# Mutating a minibinder against a PqqD family protein

The target was a PqqD family protein from Lachnospiraceae.

Target sequence: MGRKKEKKENYLDYVFMKNPAYAWKEKEDGLVCLIIEWKGFYHWLAQKVFHRPKQSEIAMDALGSFVWKQLDGKRDMHEVAELVKQEFGEKADPVYERLIKFVEIMRDNKFVLLKEERKDA

Starting binder sequence: QTVSISSGKYVLSLTEKDLDDNLAEYILHLYEKNKDDGSVTYIREAAKTIVDKDEPFQLGFLDFQLGRLFKVRFRYIDGKLKAEYFEIEFLNQ

The two are predicted to dock like this:
Amino acid sequence: MGRKKEKKENYLDYVFMKNPAYAWKEKEDGLVCLIIEWKGFYHWLAQKVFHRPKQSEIAMDALGSFVWKQLDGKRDMHEVAELVKQEFGEKADPVYERLIKFVEIMRDNKFVLLKEERKDA
Amino acid sequence: QTVSISSGKYVLSLTEKDLDDNLAEYILHLYEKNKDDGSVTYIREAAKTIVDKDEPFQLGFLDFQLGRLFKVRFRYIDGKLKAEYFEIEFLNQ
């Protein structure tokens, strides 16, 4: 009930979901690819006037692909980090620091969305 | 024809494969450069796309081990494929 005093800095308590605005696919080798389409009038204008692309494709490495698949709007980052450790062992170390950095890039680019903190569940 | 871009020890190269008169497949490859002798080792296919010829396109890859997001935009200028910009994002706040 009174557990708010530590959650401001603890990124590991955060829960992320995939942004439903972007499609993604898993390739046959298990690697993930995001597909970002640029739609709307202003994007149409940029495409026509400034020759900008209609879409961007963002590929991921094996560790990143695994992390992406674990972001389900239910698992917090502590749970995701433990799954990464189980799957990759020492190859993921330092797993917490790397995971937080990886997810922050995705959050900044809006590939994932912060759903809510899970600590009170 | 190959377009290559380097950043630190990493080299990105783009290859083109004609599929038909209107479509091409572009594949972005990641290499690591050996700092001692300058040789390069293939790491992986970083990204790929299929587009209409003459259309601009953007490819990127998000790498957990590197902690980086690479983005590259391409378009044709005077009949030649050229990189319009290259951007790398990393976490240092």

All structures, and the binding effects inferred from them, were computed rather than measured.

1. The first mutant combined F61->E, L62->M, R75->Y and L91->R. In the starting binder, F61 and L62 on strand 5 lay against target A59 and the M60/F102/I105/M106 patch, respectively. R75 on strand 6 touched target H51, and loop residue L91 touched target K101 and E104. With these mutations, binding was predicted to be far poorer, and they were dropped. No reliable pose emerged, so the loss could not be traced to any one of them.

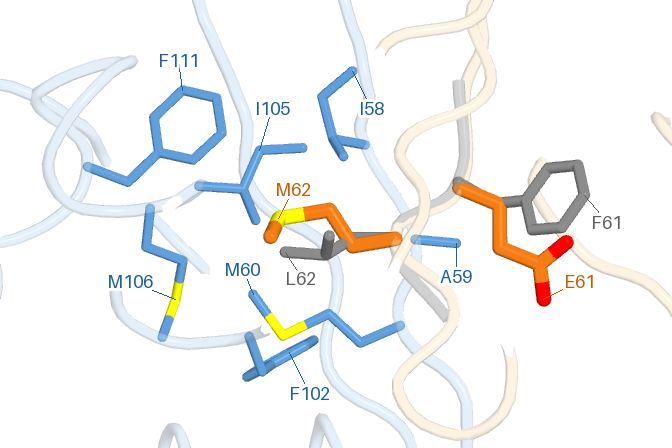
Binder L62->M and F61->E near target A59, M60 and F102, with old side chains gray, new ones orange and target residues blue. The close-ups each come from a single predicted structure, whose polar contacts are dashed; the discussion ignores those that don't recur across predictions.

2. F64->H changed a binder loop residue whose ring nestled among target L63, G64, V67, R98, L99 and F102. Compared with the current lead, its predicted binding was much worse, so F64 stayed. Histidine hydrogen-bonded to target D61 and R98 but lost G64, V67 and L99. The polar bonds probably could not make up for poorer filling of a largely hydrophobic pocket.

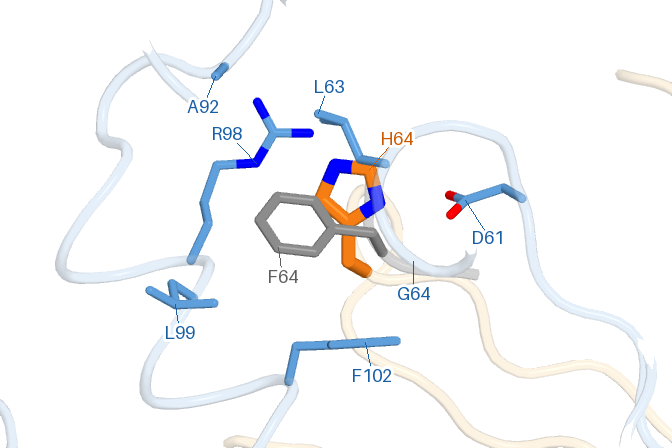
Binder F64->H among target D61, L63, R98, L99 and F102.

3. L62->V shortened the strand 5 residue that paired its backbone with target A59 and D61 and rested on M60, F102, I105 and M106. The mutation was expected to lower affinity and was discarded. Valine preserved the backbone bonds, but its side chain reached only target F102, suggesting that it was too short to cover the patch.

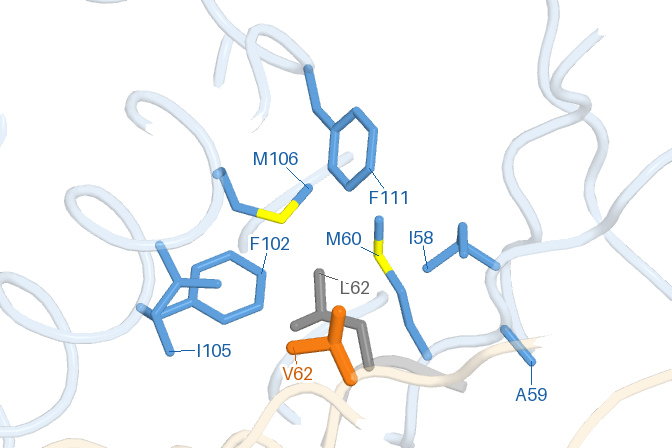
Binder L62->V beside target M60, F102, I105 and M106.

4. L69->M altered a strand 6 residue lying against target I58, I105 and F111. Modelled association was on par with the current lead, which was retained. Methionine kept target I105 and F111 and traded I58 for N109, apparently an even exchange between similarly sized hydrophobic side chains.

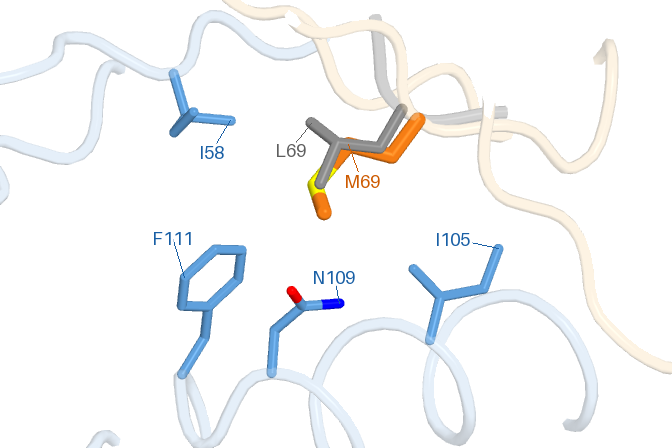
Binder L69->M with target I58, I105, N109 and F111.

5. G67->A added a methyl group on strand 6, where glycine had only grazed target I105. It strengthened the predicted interaction, and this mutant became the current lead. Alanine packed against target K101, although binder K71 lost its hydrogen bond to target N109 and binder R75 left target H51. The methyl may have filled a small gap beside the lysine's hydrocarbon stem, or stiffened the strand.

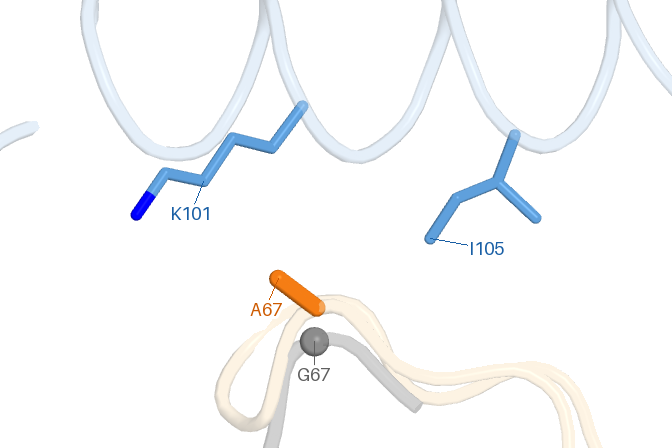
Binder G67->A next to target K101 and I105.

6. F90->M replaced a loop residue in marginal contact with target I105. With this change, binding was expected to be poorer, and F90 was kept. Methionine made the same marginal contact, so the interface offered no explanation. The ring may have supported the binder's own structure.

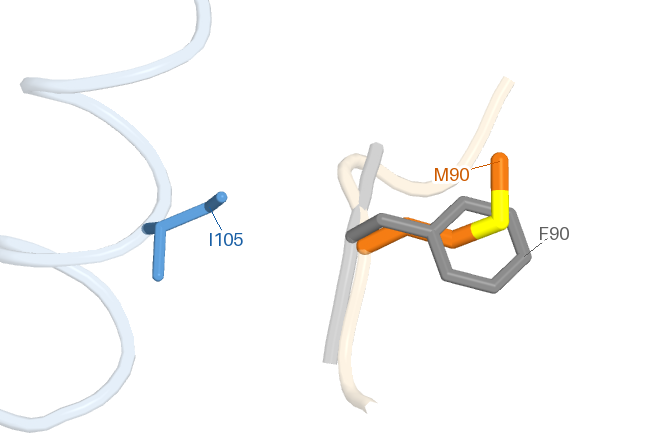
Binder F90->M near target I105.

7. K71->Q removed the charge from a strand 6 residue that now only brushed target N109. Its computed binding was judged worse than that of the current lead, and it was set aside. Glutamine packed against target I58, while binder L91 lost contact with target E104. The lysine's charge or reach may have mattered more than its sparse contacts suggested.

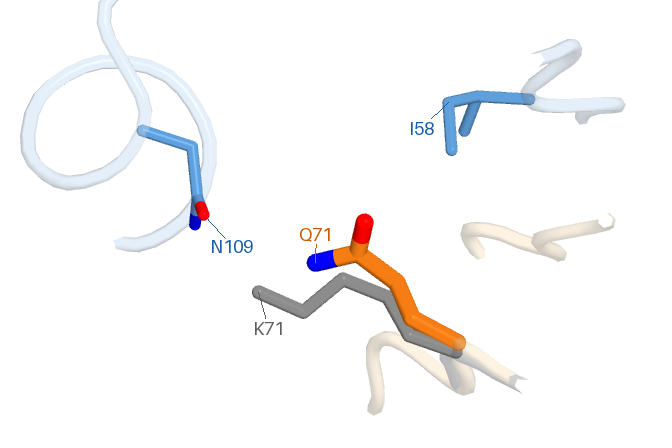
Binder K71->Q with target I58 and N109.

8. A47->I, Q58->F, F64->L and Q65->Y were made together. On binder strands 4 and 5, A47 skimmed target A59, and Q58 skimmed target W38 and Q55 to E57. In the loop, F64 filled its pocket and Q65 touched target L63. The set was expected to lower affinity sharply and was abandoned. The binder could not be placed with confidence. Losing the F64 ring was a plausible contributor, given mutant 2, but its share could not be isolated.

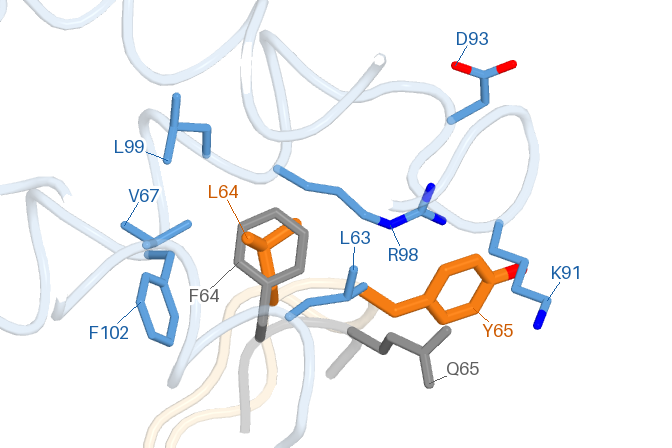
Binder F64->L and Q65->Y near target L63, V67, R98, L99 and F102.

9. L91->K put a positive charge on the loop residue resting against target K101 and E104. For this mutant, predicted association was favored over the current lead, and the mutation was carried forward with G67->A. Lysine kept both contacts and added a salt bridge to target D108, while binder R73 gained packing against target R52. The lysine's long stem probably stood in for leucine as its charged tip reached the acid.

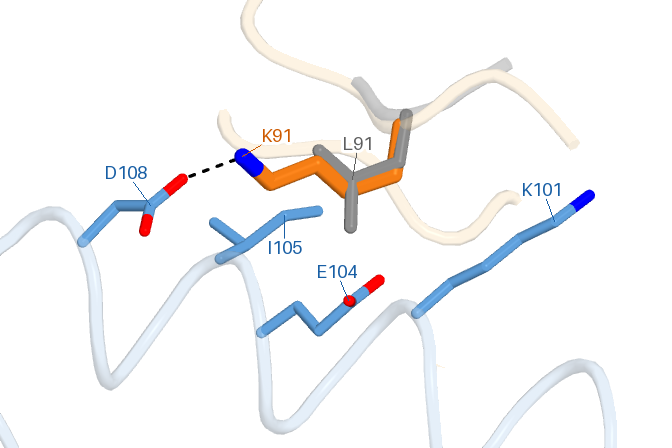
Binder L91->K beside target K101, E104 and D108.

10. K71->I placed a branched hydrophobic residue on strand 6, where lysine lightly touched target N109. It greatly weakened the modelled interaction and was rejected. Isoleucine scarcely reached target I58. Despite some gains elsewhere, binder L62 lost its backbone bond to target D61, and binder A67 left target K101. As with glutamine, removing this lysine seemed to disturb other parts of the interface.

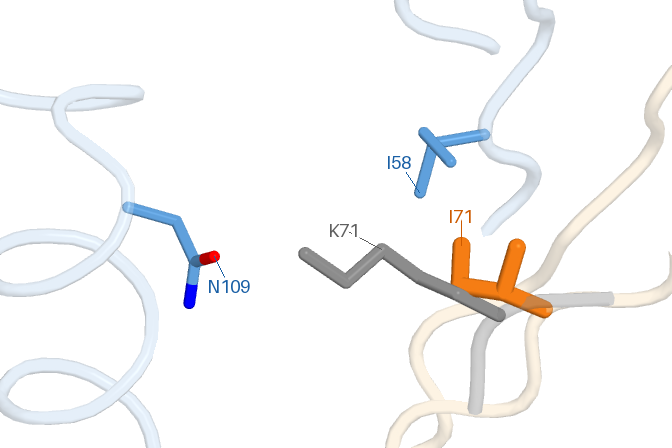
Binder K71->I near target I58 and N109.

11. This mutant carried D63->N, Q65->H, L69->I and R73->K, spanning strands 5 and 6. Binder D63 and R73 sat near like charges, target D61 and R52. Binder Q65 contacted target L63, K91 and R98, and binder L69 touched target I105 and F111. With all four changes, binding was predicted to be much poorer, and none was kept. Both like-charge pairings disappeared, but binder K73 made no lasting contact and binder P56 lost target H51 and P53. Binder H65 still touched target L63 and R98, and binder I69 added target I58. Lost packing may have outweighed any electrostatic relief, though no single mutation could be blamed.

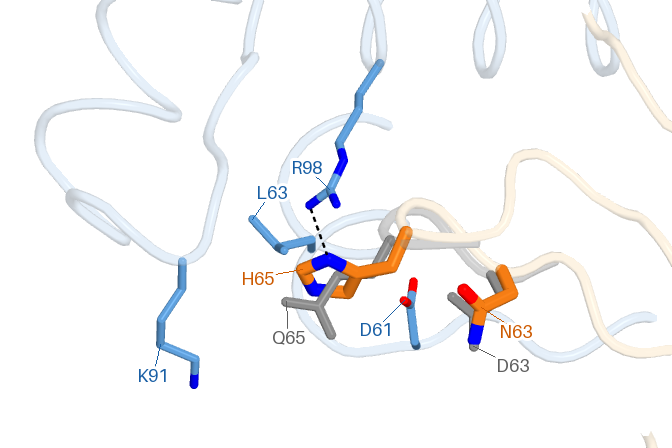
Binder Q65->H and D63->N with target D61, L63, K91 and R98.

12. G60->M introduced a long side chain where binder strand 5 paired its backbone with target E57 and A59. Against the current lead, its predicted binding was worse, so glycine remained. Methionine packed against target I58, but those backbone bonds vanished and the binder shifted. Binder R44 met target L31 and M60, while binder T49 and P56 lost contacts and binder E45 approached the like-charged target E57. The original pose probably had no room for the side chain.

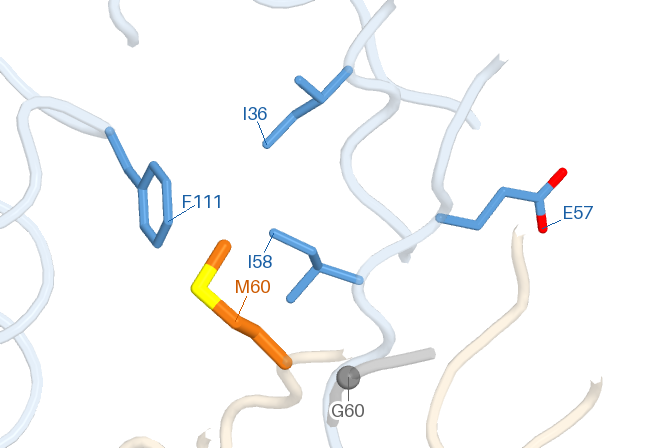
Binder G60->M among target I36, E57, I58 and F111.

13. Q58->L changed a strand 5 residue that touched target W38 and S56 and paired with the backbone of E57. The mutation was expected to reduce affinity and was not adopted. Leucine retained only target S56, and binder R73 lost target R52 and P53. Glutamine may have better suited this partly polar edge and its strand pairing.

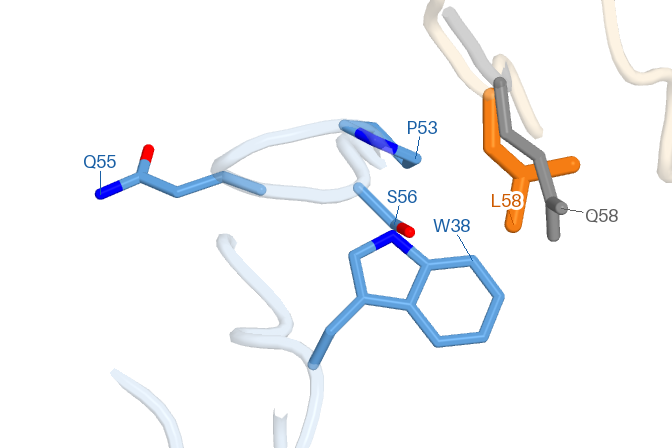
Binder Q58->L near target W38, P53, Q55 and S56.

14. G60->M was next combined with L69->F, Y85->S and E89->Q. Binder G60 paired with target E57 and A59, and binder L69 touched target I105 and F111. On strand 7, Y85 had no stable target contact and E89 hydrogen-bonded to target N109. Predicted association was favored over the current lead, and all four mutations were carried forward. The pose shifted much as in mutant 12, with binder M60 on target I58. Binder F69 spanned target I58, I105, N109 and F111, while binder Q89 kept the hydrogen bond and S85 still made no steady contact. Since G60->M alone had been unfavorable, one or more of its companions evidently made the difference. The larger ring was a plausible candidate, but it was never tested alone.

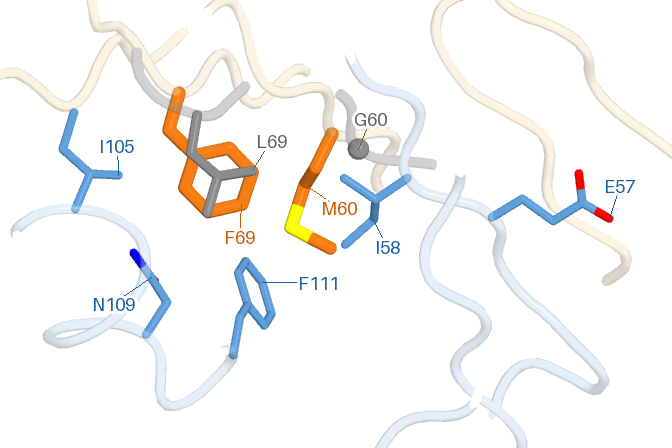
Binder L69->F and G60->M beside target I58, I105, N109 and F111.

15. R68->L replaced a charged strand 6 residue at the fringe of target I105. It weakened the predicted interaction, and R68 was retained. Leucine made no closer contact. Binder M60 gained a backbone bond to target A59, while binder R44 lost target L31 and M60, but these mixed changes did not clearly explain the result.

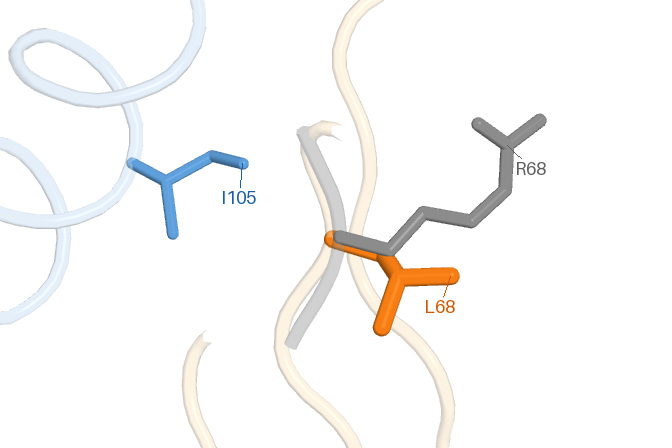
Binder R68->L near target I105.

16. I27->T made a strand 3 residue more polar, at a position with no persistent target contact. With this mutation, binding was expected to be comparable, and the current lead stood. Threonine likewise stayed out of the interface. Binder R44 lost the same contacts as in mutant 15, suggesting that their loss alone had not caused that decline.

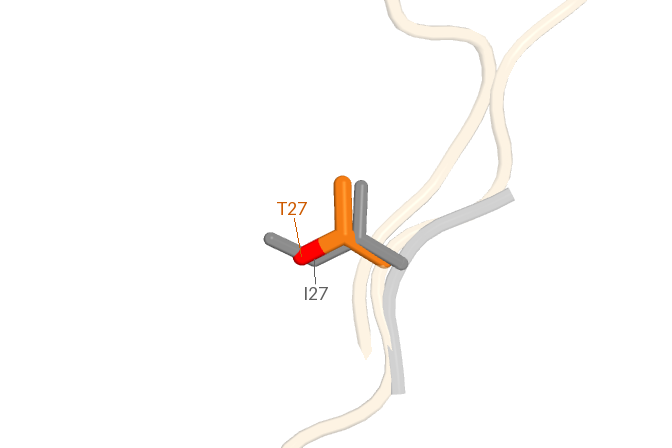
Binder I27->T, with the old binder laid onto the new pose and no target residue near enough to draw.

The best design overall was mutant 14, which carried G60->M, G67->A, L69->F, Y85->S, E89->Q and L91->K. It was confidently modelled and predicted to bind far better than the starting binder.

Final binder sequence: QTVSISSGKYVLSLTEKDLDDNLAEYILHLYEKNKDDGSVTYIREAAKTIVDKDEPFQLMFLDFQLARFFKVRFRYIDGKLKAESFEIQFKNQ

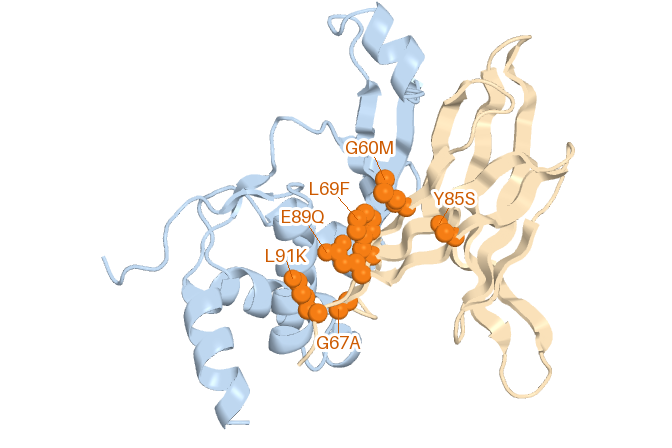
The final complex, with the target pale blue, the binder pale orange and side chains that differ from the start as orange spheres.

Against this target, the predictions favored backbone pairing along the target's K54 to A59 strand, supplied in the final pose by binder A46, K48, I50 and L62, beside a well-filled hydrophobic surface. On the binder, that meant phenylalanine at 64 for the pocket around target L99 and F102, and leucine's reach at 62. Position 69 accepted large hydrophobic residues facing target I105 and F111. At the rim, alanine was favored at binder 67 against target K101, and lysine at binder 91 opposite target D108, while a polar side chain at binder 89 hydrogen-bonded to target N109.

The predictions disfavored a polar ring at binder 64, a shorter side chain at 62, leucine at 58, and methionine at 60 without its accompanying mutations. They also favored keeping binder R68, K71 and F90, even though these residues hardly touched the target.